Mutating a helical minibinder against a Streptomyces STAS domain protein

A glycine, the one residue with no side chain, sat among leucines on a helix of the target, a STAS domain-containing protein from Streptomyces. The site also took in a second helical stretch, a short loop and several arginines.

Target sequence: MVISTRFDFPRAFVVAMWGRTDLETSERLDAVFDEAIASELPVIVDLAGLAFCDARLLGHLLAVRLRRTLILVGPSSDQLQCRFALTGAARVLEVQPGLTAALAHLSR

Starting minibinder, 71 residues: LRRLIRRIRQFEFILETLRVIIYYLERHIRDNPDPSEEDIEDLEYFEGRYKKTKRERDEAKRELRRERRRN

Here is the predicted structure of the unmutated complex.
């Protein structure tokens, strides 16, 4: 799995992910999301490159959501989008279609 | 038969997702001395969805057992 982080100061801390989560990425995920929370900025997590969101990643997303403004970009998989809808996760996880839309949402 | 098995698998995935959401909301509320009304309402919402989905999954499992006895 590939993870990219950047500041879009002062608007957001941006995390982008590609590939699949696995055991080897667990420590990197912890560090990335700790940095996101420490930034004290709104957090954008771009999931469009992920084929799958497991329970560990979901837990990280929720931990951020409870401390910071969190916006998700994606996921692009119809199966993942449908599963978010069927669980009602959109009640607590804001999803936008792209980075431009996510940044615009923060300006509201 | 295959449709029933797929439905049960879908329910199990939904229940797993709901358990994660409920776990984090419960922990947040427990650790916060003054939890927001919104956090409490969200927890109740997801607990409700969990109970409903569990009943539907259990019903689908009973139906699968009946179908297997006939076939």
């Amino acid at each position: 799995m590939v993870i990219s982080t950047r500041f879009d100061f002062p608007r957001a801390f941006v995390v982008a992910m590609w590939g699949r989560t696995d055991l080897e990425t667990s420590e990197r995920l912890d560090a990335v999301f700790d940095e996101a929370i420490a930034s004290e900025l709104p957090v954008i997590v771009d999931l469009a490159g992920l084929a799958f969101c497991d329970a560990r990643l979901l837990g990280h997303l929720l931990a951020v959501r409870l401390r910071r403004t969190l916006i998700l970009v994606g996921p692009s998989s119809d199966q993942l989008q449908c599963r978010f809808a069927l669980t009602g996760a959109a009640r607590v996880l804001e999803v936008q279609p792209g980075l431009t839309a996510a940044l615009a949402h923060l300006s509201r | 038969l295959r449709r029933l098995i797929r439905r049960i698998r879908q329910f199990e995935f939904i229940l797993e997702t709901l358990r994660v959401i409920i776990y984090y909301l419960e922990r947040h509320i427990r650790d916060n001395p003054d939890p927001s009304e919104e956090d409490i309402e969200d927890l109740e919402y997801f607990e409700g969805r969990y109970k409903k989905t569990k009943r539907e999954r259990d019903e689908a499992k009973r139906e699968l057992r009946r179908e297997r006895r006939r076939n």

All structures and mutation effects described here came from computation, and none was measured in an experiment.

The binder began with two helices against the site. On the first, Q10 and I14 touched target L86, F13 lay against target R83, and T17, L18, V20 and I21 together covered target L58, L62, T87 and A89. Further along, binder Y24 and H28 met the target between G59 and L66. On the second helix, D42, Y45 and F46 gathered around target R91, while R49 hydrogen bonded to the backbone of target L86 and T87. Each candidate was made from the parent sequence, meaning the best design up to that point, and compared with it.

The first candidate combined E16→A with R49→E, and its predicted affinity was far lower. It could not be placed on the target with confidence, so the new contacts were unknown. Binder E16 had only grazed target A55, whereas R49 had bonded to the target backbone. Glutamate cannot donate hydrogen bonds to carbonyl oxygens, which made the charge reversal the likelier cause, although the two mutations were not separated.

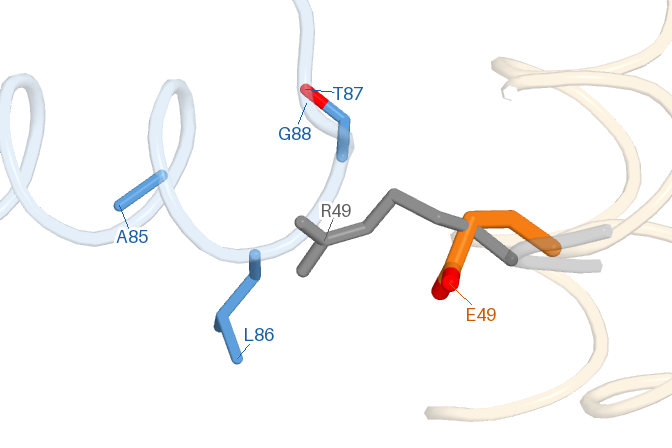
R49→E beside target A85, L86, T87 and G88, with the old side chain gray, the new one orange and the target residues blue. Here and below, any dashes link polar atoms that lie close in one sampled model; only those that persist from model to model count as bonds in the text.

With I14→A, computed binding went up. Alanine still rested on target L86, as isoleucine had. Binder Q10 and F13 gained contacts with target C82 and Q79 respectively, while R49 lost its hold on target T87. A smaller side chain may have let the helix settle more comfortably here. This candidate became the parent sequence.

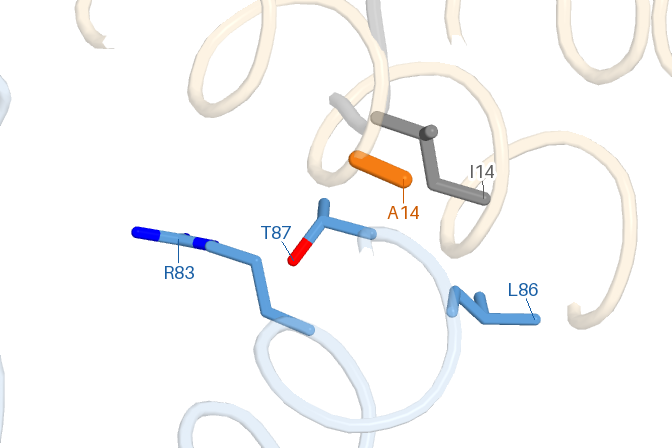
I14→A with target R83, L86 and T87.

At the same position, A14→W scored far below the parent sequence. Alanine had fitted against target L86, but the tryptophan candidate gave no reliable bound arrangement. The large indole ring probably had no room so close to the target, and alanine was retained.

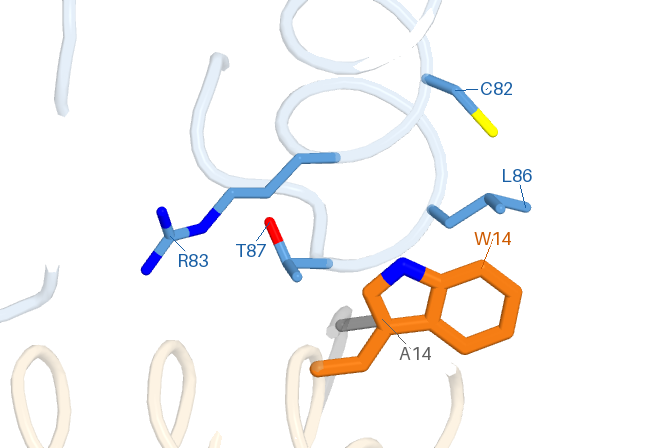
A14→W with target C82, R83, L86 and T87.

The candidate carrying I21→F was predicted to bind far better. In the parent sequence, isoleucine had reached only target L62, whereas phenylalanine spread across L58, G59, L62 and A89. Glycine leaves a hollow in a helix surface, and the flat, nonpolar ring plausibly filled the one at target G59. Binder F13 also picked up target D54, A55 and L58, though a few contacts elsewhere lapsed. The mutation was carried forward.

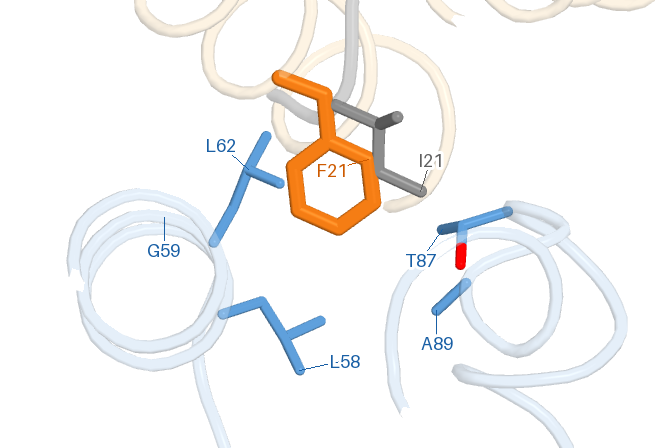
I21→F among target L58, G59, L62, T87 and A89.

On the second helix, F46→S sent computed binding sharply down. The phenylalanine had lain against target R91 and V92, while serine scarcely reached V92. New salt bridges from binder D39 and D42 to target R65 did not make up the difference, suggesting that nonpolar coverage here was worth more than added charge pairs. F46 stayed.

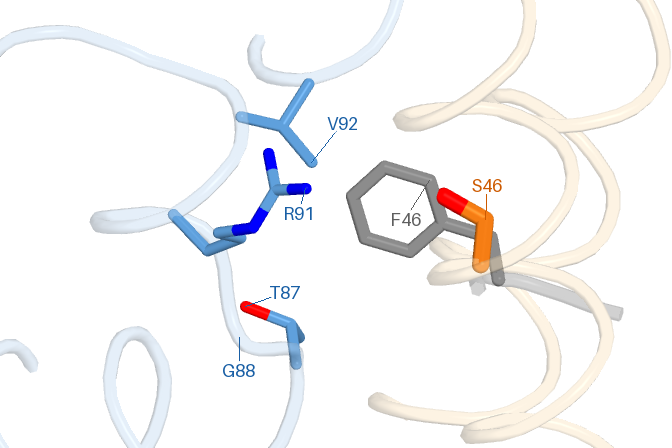
F46→S near target T87, G88, R91 and V92.

E16→R left predicted affinity about the same and was not adopted. Glutamate had rested against target A55, and arginine only brushed it. Tolerance of a full charge reversal suggested that this position contributed little, adding to the suspicion that R49→E had caused the earlier loss.

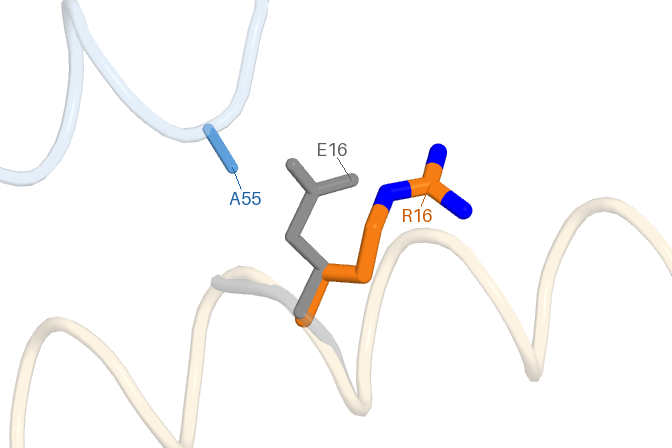
E16→R next to target A55.

A candidate pairing L18→H with L25→S underperformed in silico and was dropped. Binder L18 had made only glancing contact with target T87, and histidine added a hydrogen bond to that residue's backbone, while binder R49 lost its contacts there. Serine largely gave up the packing of L25 against target L62 and L66. Losing that hydrophobic contact was a plausible cause, but either mutation could have contributed.

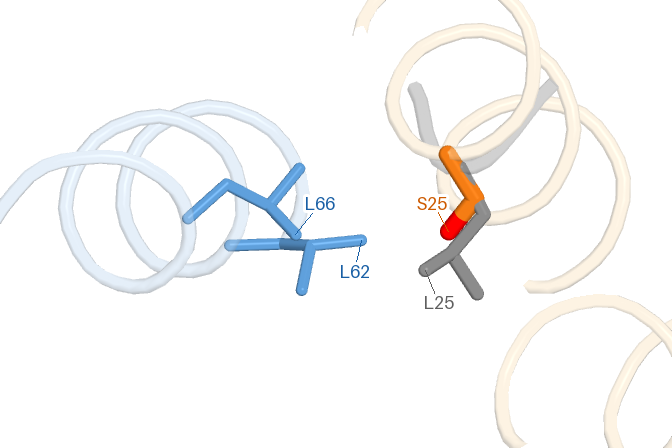
L25→S facing target L62 and L66.

Predicted affinity was far lower after F21→Y. Tyrosine kept target L58 and L62 but exchanged G59 and A89 for T87, and binder R49 lost a backbone hydrogen bond. The only chemical addition was a hydroxyl, which is costly to bury without a partner and may have pushed the ring out of its nonpolar seat. Phenylalanine remained.

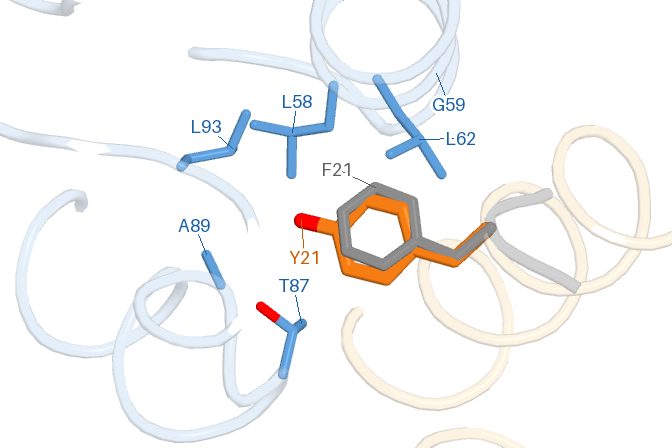
F21→Y among target L58, G59, L62, T87 and A89.

Together, V20→Y and E41→D outperformed the parent sequence in silico. Valine had hardly reached target A55 and G59, whereas tyrosine lay against both and against R56. Binder residue 41 only skimmed target R91, whether glutamate or aspartate. The contacts pointed to the broader aromatic surface as the source of the gain, although no candidate isolated it. Both mutations entered the parent sequence.

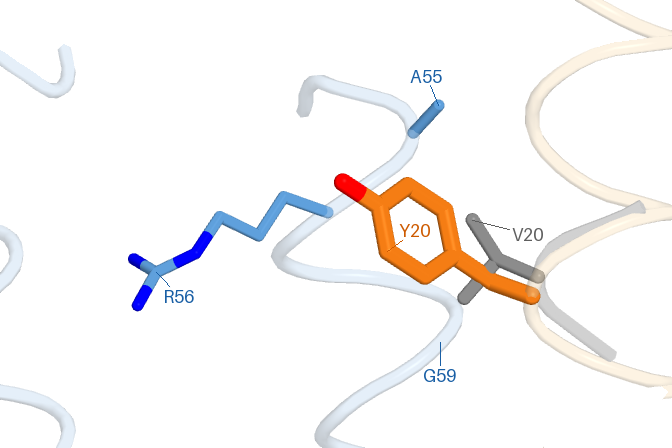
V20→Y alongside target A55, R56 and G59.

T17→D scored level with this new parent sequence. Aspartate kept the contacts of threonine with target A55, L58 and T87 and added a salt bridge to R83, while contacts around binder Q10 and F13 rearranged. The cost of stripping water from a carboxylate may have cancelled the benefit of the charge pair. Threonine was kept.

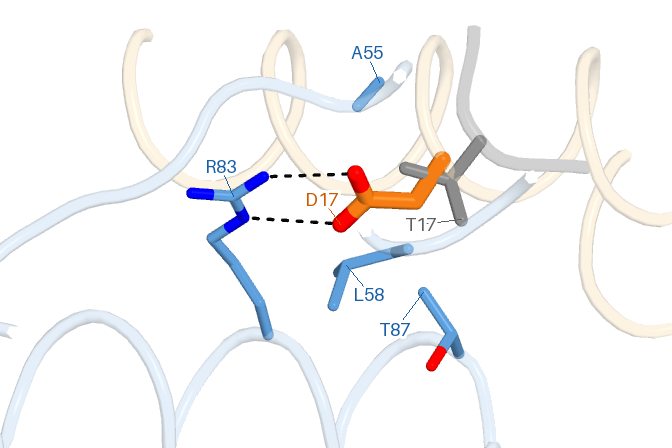
T17→D with target A55, L58, R83 and T87.

Computed binding held steady with F13→V, which was not carried forward. Valine retained target R83 but gave up D54, A55 and L58. New contacts from binder F11, L18 and Y24 may have compensated, or the ring may have contributed less than its broad footprint implied.

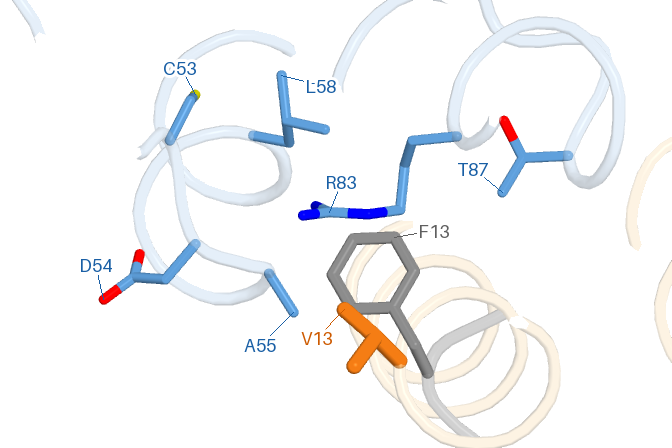
F13→V near target D54, A55, L58 and R83.

The R49→K candidate was predicted to bind about as well as the parent sequence, so arginine stayed. Lysine still lay along target T87 and G88, but without the hydrogen bonds that arginine had made to the backbone of A85, L86 and T87. Those bonds therefore seemed dispensable, and a long, positively charged side chain may have been enough.

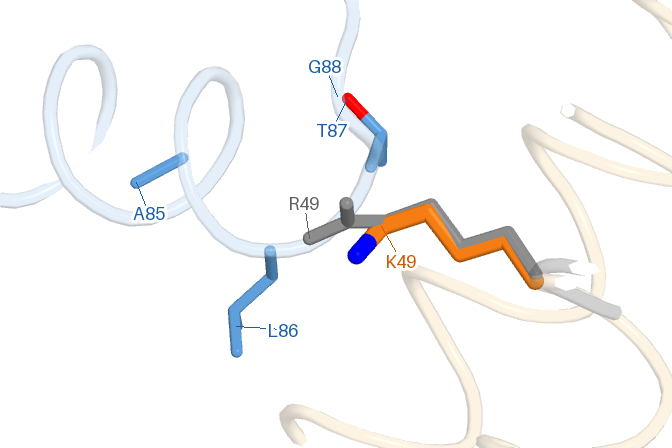
R49→K beside target A85, L86, T87 and G88.

T17→M underperformed by a wide margin in silico and was discarded. Methionine touched target A55, L58 and T87 just as threonine had, and binder Y24 even gained a hydrogen bond to target H60. The contacts did not explain the loss. Since the short aspartate had been tolerated, crowding by a longer side chain was one possibility.

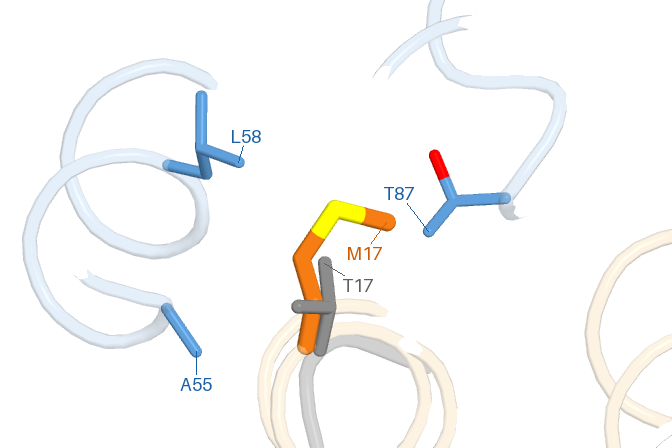
T17→M with target A55, L58 and T87.

When F13→Y was combined with D42→P, computed binding went down, and neither was kept. Tyrosine held target R83 but lost D54, A55 and L58, much as valine had without penalty. Proline preserved the contact with target V92 but removed the salt bridge to R91, and it also tends to distort helices. That made D42→P the stronger suspect, though it was not tested alone.

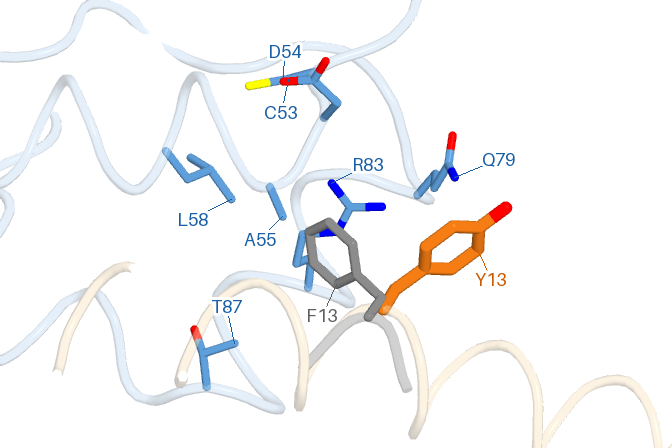
F13→Y near target D54, A55, L58, Q79 and R83.

L25→T was predicted to bind worse, and leucine remained. Threonine only grazed target L62 and L66, where leucine had been well seated, and binder F46 lost its contact with target R91. This echoed the candidate containing L25→S and suggested that a short, polar side chain could not cover these target leucines.

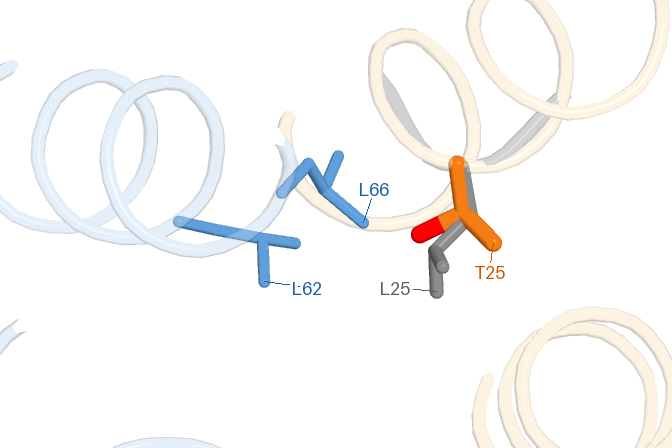
L25→T facing target L62 and L66.

The pair F13→L and E67→V made no appreciable difference to predicted affinity and was set aside. Leucine kept target R83 and traded D54, A55 and L58 for F52, while binder T17 gained a hydrogen bond to target R83. Binder residue 67 had no lasting contact with the target in either form.

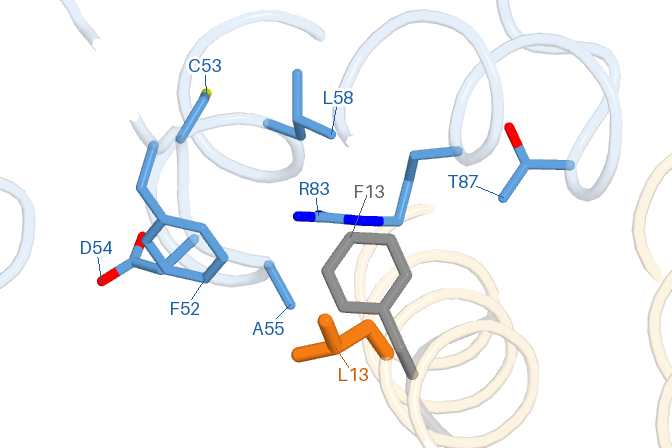
F13→L with target F52, D54, A55, L58 and R83.

F13→M scored on a par with the parent sequence, which stayed as it was. Like leucine, methionine met target F52 and R83, and the hydrogen bond from binder T17 appeared again. This end of the interface seemed able to rearrange around several nonpolar shapes.

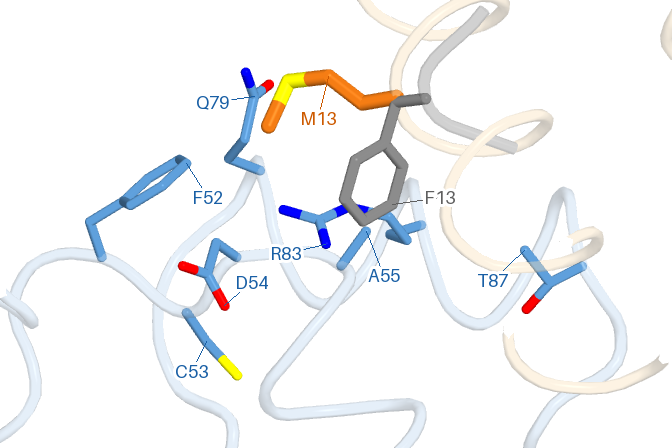
F13→M near target F52, D54, A55, Q79 and R83.

With F13→L and Y45→F together, computed binding was essentially unchanged, and neither was adopted. Leucine this time rested only on target R83. Phenylalanine at binder position 45 kept the contact of tyrosine with target R91 and added G88, suggesting that the hydroxyl mattered little there.

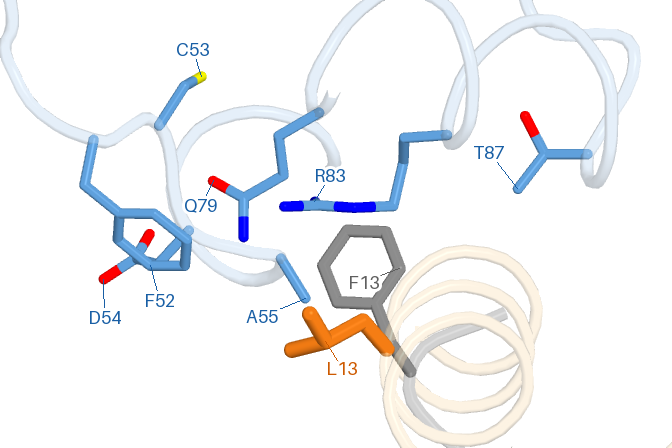
F13→L beside target F52, D54, A55, Q79 and R83.

A14→S matched the parent sequence in silico and was not taken up. Where alanine had leaned on target L86, serine hydrogen bonded to its backbone. Small size seemed to count for more than polarity here, consistent with the poorer predictions for isoleucine and tryptophan.

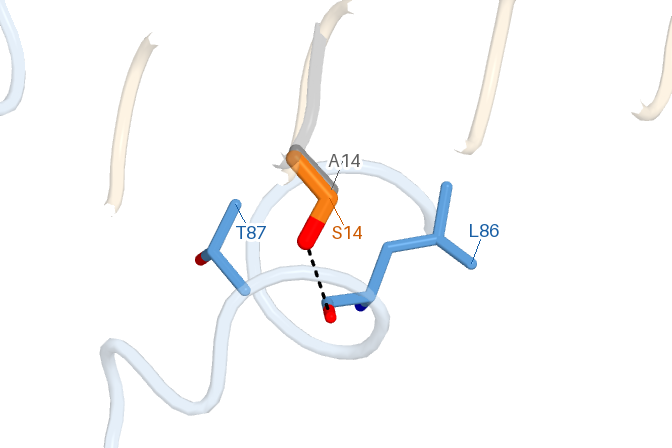
A14→S with target L86 and T87.

The best design overall carried I14→A, V20→Y, I21→F and E41→D. It was predicted to bind far better than the starting minibinder, and its interface was modelled with confidence.

Final sequence: LRRLIRRIRQFEFALETLRYFIYYLERHIRDNPDPSEEDIDDLEYFEGRYKKTKRERDEAKRELRRERRRN

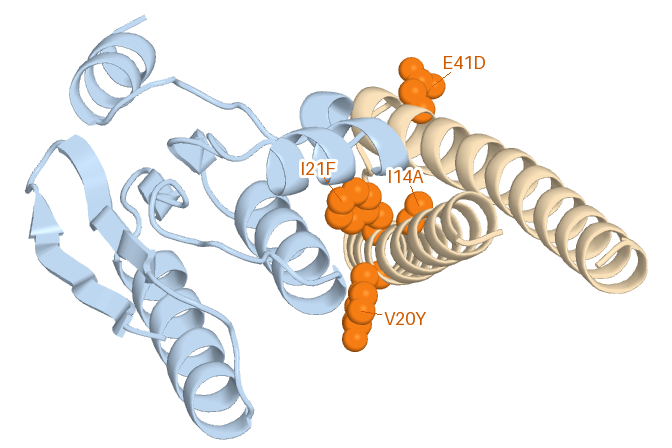
The whole final complex, with the target pale blue, the binder pale orange and the side chains that differ from the start as orange spheres.

On the binder's first helix, the predictions favored phenylalanine at position 21, lying over target G59 between L58 and L62, and leucine at 25 against target L62 and L66. Tyrosine at 20 probably helped by extending the contact to target A55 and R56, though it arrived together with D41. Other positions favored compact side chains, with alanine or serine at 14 and threonine or aspartate at 17. Position 13 accepted several nonpolar residues, and 16 accepted either charge.

On the second helix, the predictions favored phenylalanine at 46 against target R91 and V92, arginine or lysine at 49 beside target T87 and G88, and probably aspartate at 42 to pair with target R91. They argued against bulk at binder position 14, methionine at 17, a ring hydroxyl at 21 and small polar residues at 25 or 46. Less certainly, because each came with another mutation, they also disfavored proline at 42 and a negative charge at 49.